The target is a leucine-rich repeat-containing N-terminal plant-type domain-containing protein from Rosaceae.

Target sequence: MKTLLHYLFLLCFNILLPAVHSQCIKDQQQSLLLLKKSLQFDQPSYSTKVISWNSSTDCCSWVGVNCTSNGHVVGLDLSSETISGGIDNASSLFHLQHLQSLNLADNDFDYGSRIPSAIGKLVKLRYLNLSYNNGYSGKIPIEISRLTRLVVLDISQSNYSLEAPNISILFQNLTELAELYFDTVDLPAQGANWSQT

Starting minibinder: MKGKLIKIPKEIESEYSFGLKPGKTLTLYLKNGFAILVQLKSGDLYRLPFPVSEYDIKEIIEEAKKTAEKSSPELKEKLLKVAEDLEKKYS

Predicted structure:
């Protein structure tokens, strides 16, 4: 029963619905599109998530983007996208203030890349995965101590060691932390005492 | 010797606590091992280490349960909760 009148009825029904069909809040969609524009890829043909983001679709439908029922972006999975750069302290990524889960694991950041201190702006994070990014080195930013809602932190690296600041200061406020992946950071108490068991 | 429960001496507790609060647990995933940290409400800090180059999560779950059955009521409760959470995550 798909007559021309039926199709006109469906079209009219869509016009009479509330004007907003997007679940994504516009400021967050713009931040994600700016992020896409700034990202650098070693092998763009291997992107399976970010390549599909476009302004003609709702950001809460994008691969790697998870939203609440109210249209807030709370999850962002950019893992295994061959990202090599484009995430520094000025990145629009750090405007996603509702973010609870961020996965940047298994990318190809250039040698000498630093974990941006602006990560500390994402104070609602419960899950942060920056593992196995090839080029991350240098100091773990103390601003991670601001992420007091973290439950899982994975900053394991395969190629280069991260330098931990004072461990007590870094973790003293992370009272919800349940899982810590820290395999590229030499913790003096860990090495000596582990071998004595 | 893997999975042998160790009470952390007070002299070095700050090196192992990782911001842990009394009554909380923390699971550590390390390249050369795995560990469960438990801080009792008393402040006493315990560690259950598995210092192997490759850990078997099923073996860790079983050892946590065995250790829990030999532990004081609060420590038993915490270790069983960790074992349950690991089963949920990996089974």
């Amino acid at each position: 029963m798909k007559t021309l009148l039926h199709y006109l009825f469906l079209l009219c029904f869509n016009i009479l619905l509330p004007a907003v069909h997007s679940q994504c809040i516009k400021d967050q969609q713009q931040s994600l599109l700016l992020l896409k524009k700034s990202l650098q890829f070693d092998q763009p043909s291997y992107s399976t998530k970010v390549i599909s983001w476009n302004s003609s679709t709702d950001c809460c439908s994008w691969v790697g983007v998870n939203c609440t029922s109210n249209g807030h972006v709370v999850g962002l999975d950019l893992s295994s996208e061959t990202i090599s750069g484009g995430i520094d302290n000025a990145s629009s990524l750090f405007h996603l203030q509702h973010l609870q889960s961020l996965n940047l694991a298994d990318n190809d950041f250039d040698y000498g890349s630093r974990i941006p201190s602006a990560i500390g702006k994402l104070v609602k994070l419960r899950y942060l995965n920056l593992s196995y990014n090839n080029g991350y080195s240098g100091k773990i930013p103390i601003e991670i101590s601001r992420l007091t809602r973290l439950v899982v932190l994975d900053i394991s690296q395969s190629n280069y060691s991260l330098e931990a600041p004072n461990i007590s200061i870094l973790f003293q406020n992370l009272t919800e932390l349940a899982e810590l992946y820290f395999d590229t950071v030499d913790l003096p108490a860990q090495g000596a005492n582990w071998s004595q068991t | 010797m893997k999975g042998k429960l160790i009470k952390i001496p007070k002299e070095i507790e700050s090196e192992y606590s990782f911001g842990l609060k009394p009554g909380k647990t923390l699971t550590l995933y390390l390249k050369n091992g795995f560990a469960i940290l438990v801080q009792l409400k008393s402040g006493d800090l315990y560690r259950l280490p598995f210092p192997v180059s490759e850990y078997d999560i099923k073996e860790i779950i079983e050892e946590a349960k065995k250790t829990a059955e030999k532990s004081s009521p609060e420590l038993k409760e915490k270790l069983l909760k960790v074992a349950e959470d690991l089963e949920k995550k990996y089974s």

Every structure and outcome here is a computed prediction, and none rests on a binding measurement.

## Variant 1

We begin with T27I/R47L in the binder. T27, in strand 2, makes backbone hydrogen bonds with target A178 and L180. R47, in strand 4, hydrogen-bonds to the backbone of target N193 and rests on W194.

The result is a predicted loss against the starting design, which remains the running best. The variant cannot be placed reliably on the target, so the cause is unclear.

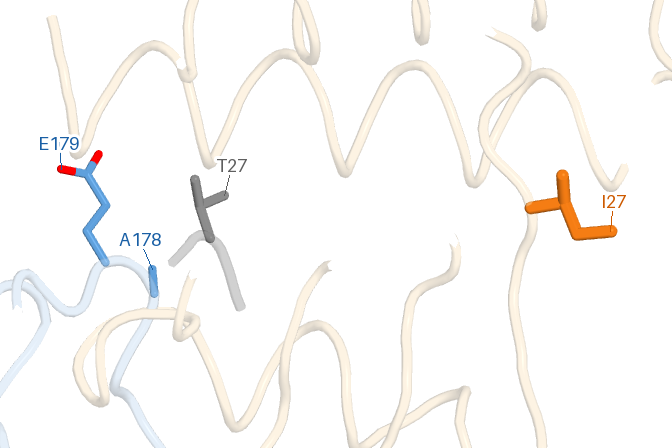
T27I overlaid on the earlier pose near target A178 and E179, with the old side chain gray, the new one orange and the target blue. These views use one predicted model apiece and draw its polar contacts as dashes; some don't hold up in repeat predictions, and the text doesn't count them.

## Variant 2

F18L/K21P changes two loop residues. F18 sits against target I167, F171, L180 and L187, while K21 meets target T175.

This is a predicted loss, with no dependable binding mode. Leucine may underfill the hydrophobic patch, or proline may constrain the loop unfavorably.

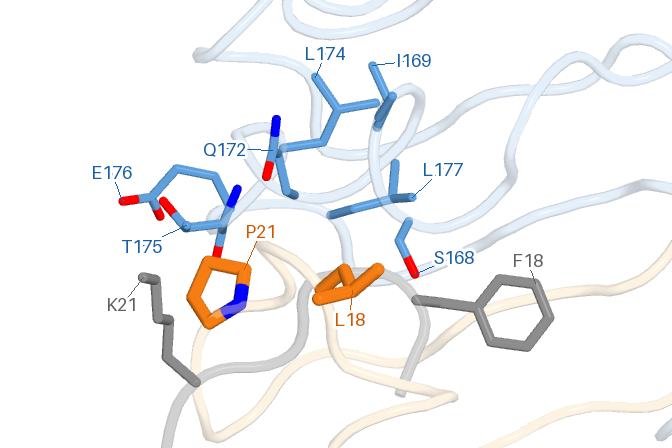
F18L/K21P overlaid on the earlier pose near target S168, Q172, T175 and L177.

## Variant 3

Next comes K4N/P49S. K4, in strand 1, has no lasting target contact, and P49, in strand 4, lies against target W194.

A predicted gain makes this the running best. N4 grazes target T197, S49 grazes Q196, and binder A35 loses touch with W194. Such faint new contacts do not explain the improvement.

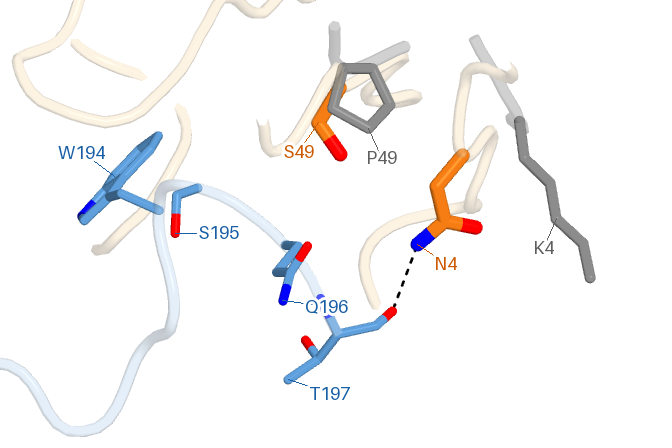
P49S and K4N beside target W194, S195, Q196 and T197.

## Variant 4

Consider F18Y/K89Q. F18 now contacts target I167, F171 and W194. K89, in helix 3, forms a salt bridge with target E179 and a hydrogen bond with Y181.

The pair brings a large predicted loss and an uncertain pose. Tyrosine adds a hydroxyl to nonpolar surroundings, and glutamine lacks the charge for a salt bridge. Either could be costly.

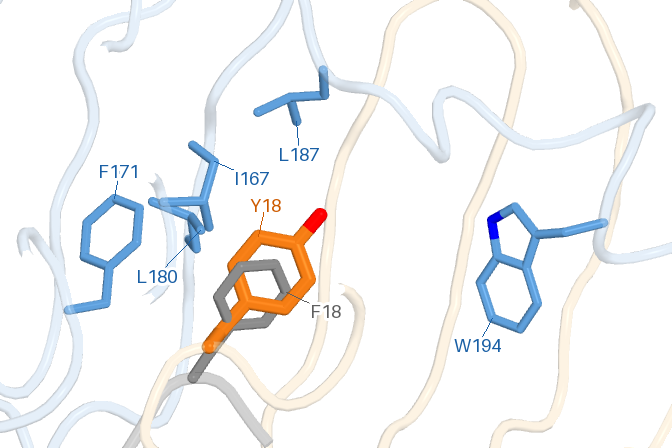
F18Y among target I167, F171, L180, L187 and W194.

## Variant 5

L20Y/L28V enlarges a loop residue that brushes target L177 and shortens a strand 2 residue that leans on target L180 and W194.

We get a large predicted loss, and no trustworthy placement. Valine may fall short of those hydrophobic partners, though the change at 20 could equally be responsible.

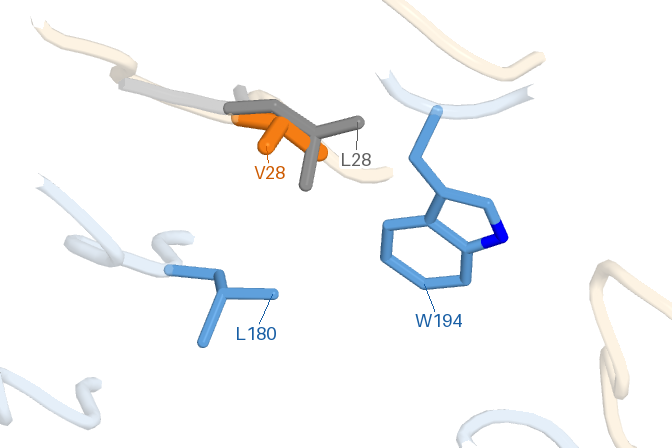
L28V beside target L180 and W194.

## Variant 6

In K21Y/Y90S, the original lysine touches target T175, and the original tyrosine, in helix 3, just reaches target Y181.

The outcome is a predicted loss. Y21 keeps the T175 contact and binder R47 picks up W194, but S90 makes no lasting contact and binder K89 loses its hydrogen bond to Y181. Perhaps Y90 helps hold its neighbor in position.

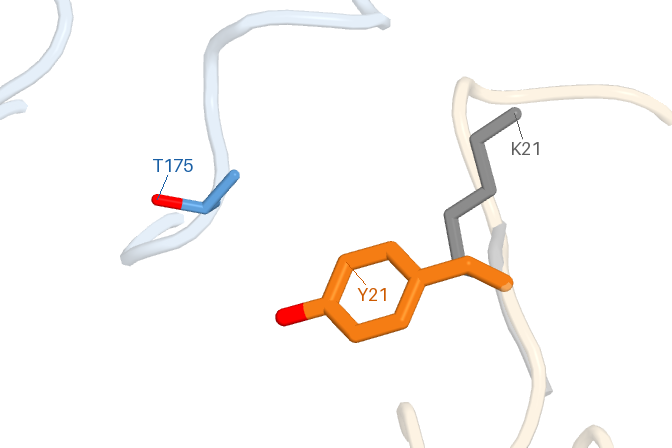
K21Y beside target T175, with the old binder overlaid on the new pose.

## Variant 7

Now take L20M/R47L. L20 lightly touches target L177, and R47 hydrogen-bonds to the backbone of target N193.

A large predicted loss follows, with the binding mode unresolved. Leucine cannot supply arginine's hydrogen bond, but methionine may also disturb the loop, and the effects cannot be separated.

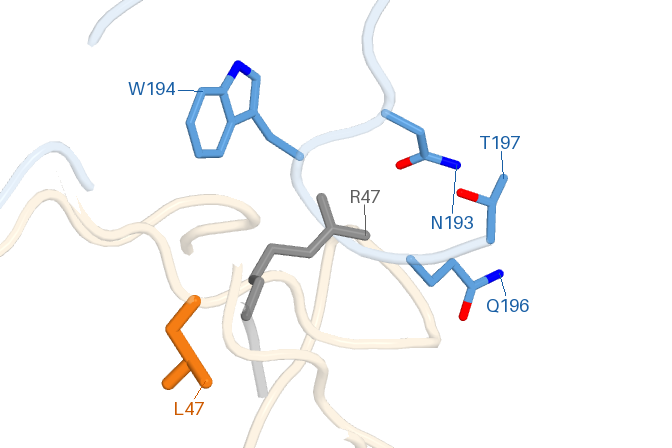
R47L overlaid on the earlier pose near target N193, W194, Q196 and T197.

## Variant 8

I12Q/P51D introduces two polar side chains. I12, in helix 1, has no persistent target contact, and P51, in strand 4, skims target S195.

This predicted gain becomes the running best. Neither new residue steadily engages the target, so contacts offer no explanation. Polar groups may simply suit these peripheral positions.

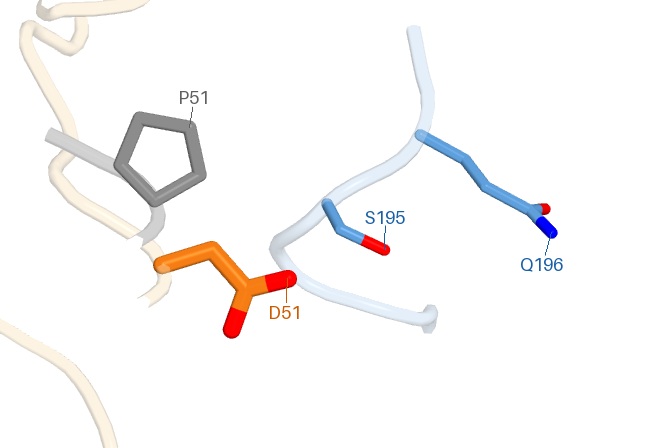
P51D near target S195 and Q196.

## Variant 9

With S14T/L26F, both side chains grow. S14, in helix 1, grazes target S168, while L26, in strand 2, nestles against target L177, A178 and E179.

The predicted loss is large, and the pose is in doubt. A rigid ring may fit poorly where leucine sat, or the branched threonine may strain the helix.

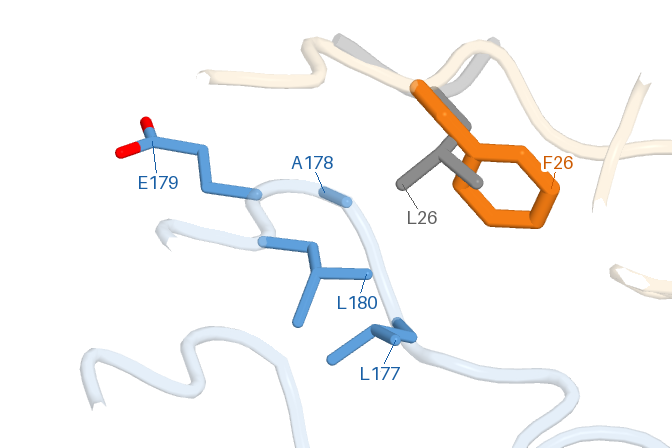
L26F beside target L177, A178, E179 and L180.

## Variant 10

F18Y/Y29I alters two aromatic residues. F18 contacts target I167, F171, L180 and W194. Y29, in strand 2, pairs its backbone with target L180 and F182 and lies against Y181.

Again there is a large predicted loss. I29 retains its partners and binder Y90 gains a hydrogen bond to Y181, but Y18 no longer reaches W194. Both F18Y variants fare badly, suggesting that the hydroxyl is unwelcome, although neither isolates it.

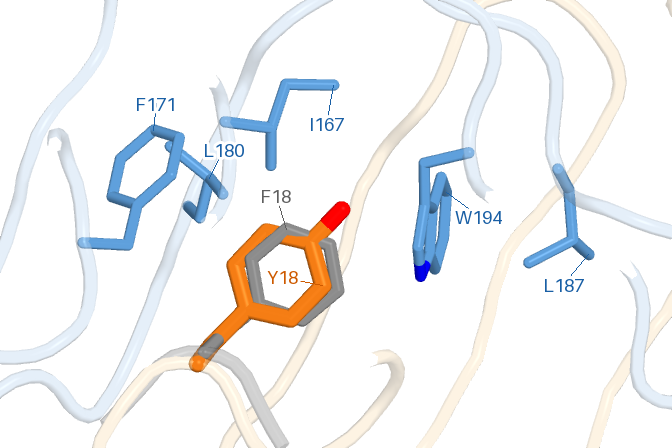
F18Y surrounded by target I167, F171, L180, L187 and W194.

## Variant 11

T27I/R47L returns, on a binder that now carries K4N/I12Q/P49S/P51D. T27 still pairs with target A178 and L180, and R47 rests on target W194 without its earlier N193 hydrogen bond.

This time we see a predicted gain, and the variant takes over as the running best. I27 preserves the backbone pairing, L47 keeps W194, and binder L30 gains target V185. Isoleucine favors strands, and replacing arginine may cost less once its hydrogen bond is gone. The same substitutions can evidently fare differently as the surrounding sequence changes.

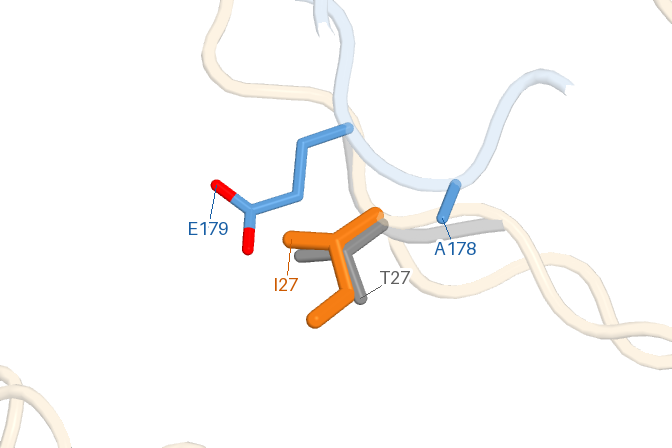
T27I beside target A178 and E179.

## Variant 12

L26G/K89T changes the leucine lying along target L177, A178 and E179, and the lysine bonded to target E179 and Y181.

It gives a large predicted loss, without a credible pose. Glycine offers no side chain for packing and threonine no positive charge, so both partners of E179 are plausibly compromised.

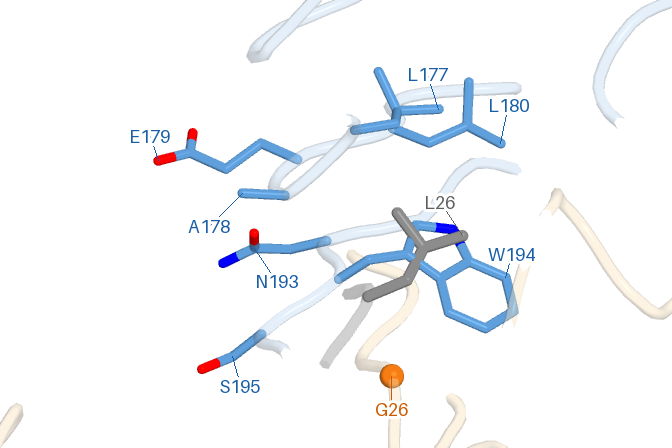
L26G with target L177 through L180 and N193 through S195.

## Variant 13

In L20V/I27G, L20 starts with no stable target contact, while I27 makes backbone hydrogen bonds to target A178 and L180.

Here too the predicted loss is large and the placement unreliable. Glycine's flexibility may loosen the paired strand. However, every variant that replaces L20 has fared badly, so that leucine may support the binder's own loop.

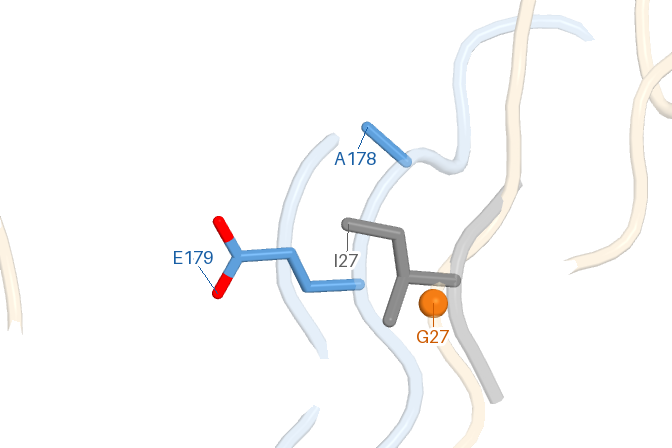
I27G beside target A178 and E179.

## Variant 14

L30G/D51E changes a loop leucine in contact with target V185, L187 and W194, and an aspartate with no regular target partner.

The variant shows a large predicted loss. The binder shifts, G30 only brushes target F182 and D183, and E51 remains unengaged. Binder L28 gains F182, while binder Y16 loses P188. Removing leucine from a hydrophobic cluster is the likelier cause.

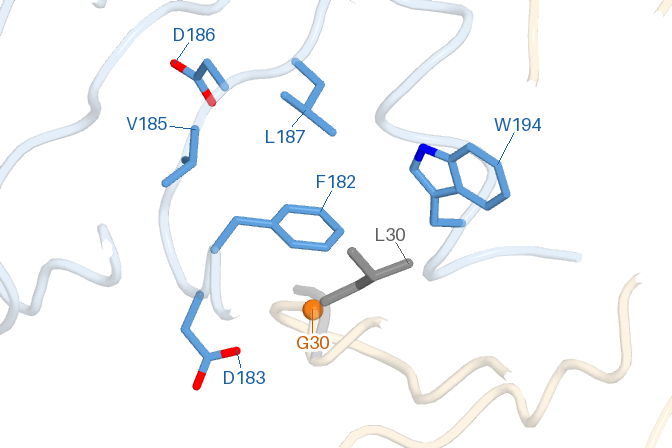
L30G near target F182, D183, V185, L187 and W194.

## Variant 15

Y29S/D51A shrinks both residues. Y29 pairs with target L180 and F182 and contacts Y181, while D51 has no steady partner.

That yields a predicted loss. S29 keeps those partners and A51 meets target S195, but the binder moves. Its E15, Y16 and S17 gain contacts with target P188, Q190 and S168, respectively, while its L30 loses V185. Serine may cover Y181 less well than an aromatic ring, and the added contacts apparently do not compensate.

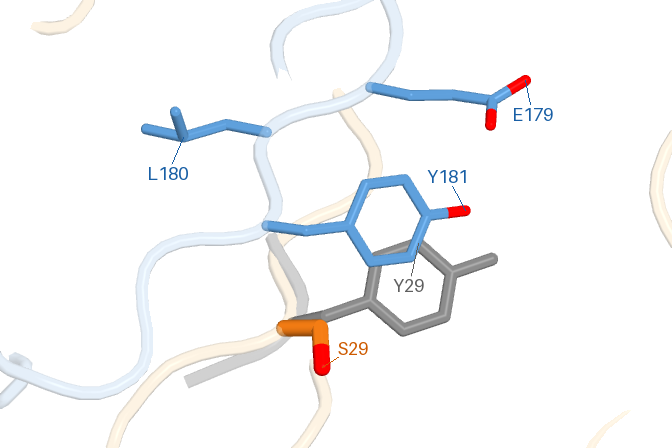
Y29S beside target E179, L180 and Y181.

## Variant 16

Y16M/T67V changes two helices. Y16, in helix 1, contacts target P188 and W194, hydrogen-bonds to the A192 backbone, and bonds to W194 through its own backbone. T67, in helix 2, has no sustained target contact.

The result is a predicted gain and a new running best. M16 gives up the A192 bond, keeps the other interactions and adds contact with target N193. Binder Q12 now hydrogen-bonds to N193 and the G191 backbone. Flexible methionine may let the helix settle closer, though V67, still away from the target, could help through the fold.

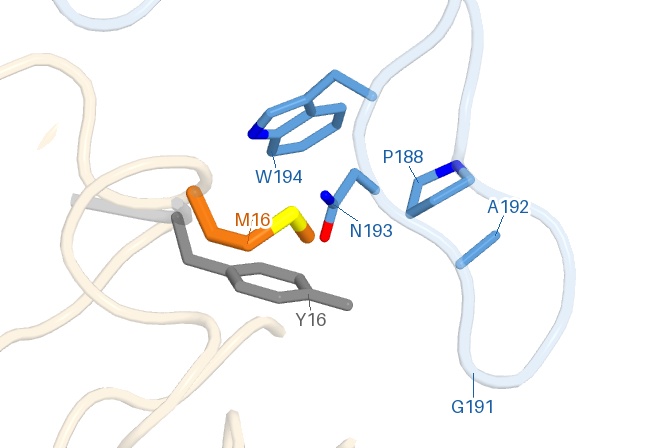
Y16M among target P188, G191, A192, N193 and W194.

## The overall best

Variant 16 is the overall best, with a confidently modelled interface and a large predicted gain over the start. It carries K4N/I12Q/Y16M/T27I/R47L/P49S/P51D/T67V.

Final sequence: MKGNLIKIPKEQESEMSFGLKPGKTLILYLKNGFAILVQLKSGDLYLLSFDVSEYDIKEIIEEAKKVAEKSSPELKEKLLKVAEDLEKKYS

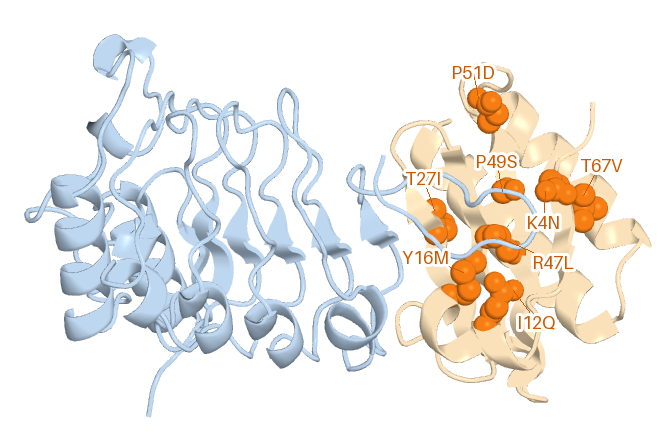
The final complex, with the target pale blue, the binder pale orange and side chains that differ from the start as orange spheres.

## What this target wants

The predictions favor a binder strand that pairs with target A178, L180 and F182 through positions 27 and 29. Strand-friendly side chains suit it, here isoleucine at 27 and tyrosine at 29, whose ring lies against target Y181.

Around that strand, they favor substantial nonpolar side chains. Binder F18 covers target I167, F171 and L180, and L26 meets L177. Binder M16, F18, L28, L30 and L47 all gather around target W194. At the edges, the modelled interface uses a positive K89 for target E179 and Y181, polar Q12 and E15 for target N193, and K31 beside target D183 and D186.

The predictions argue against glycine at 26, 27 or 30, a ring at 26, a smaller side chain at 28 or 29, replacing F18 or L20, and removing the charge at 89. Because every substitution came with a partner, each of these position-by-position preferences remains an inference.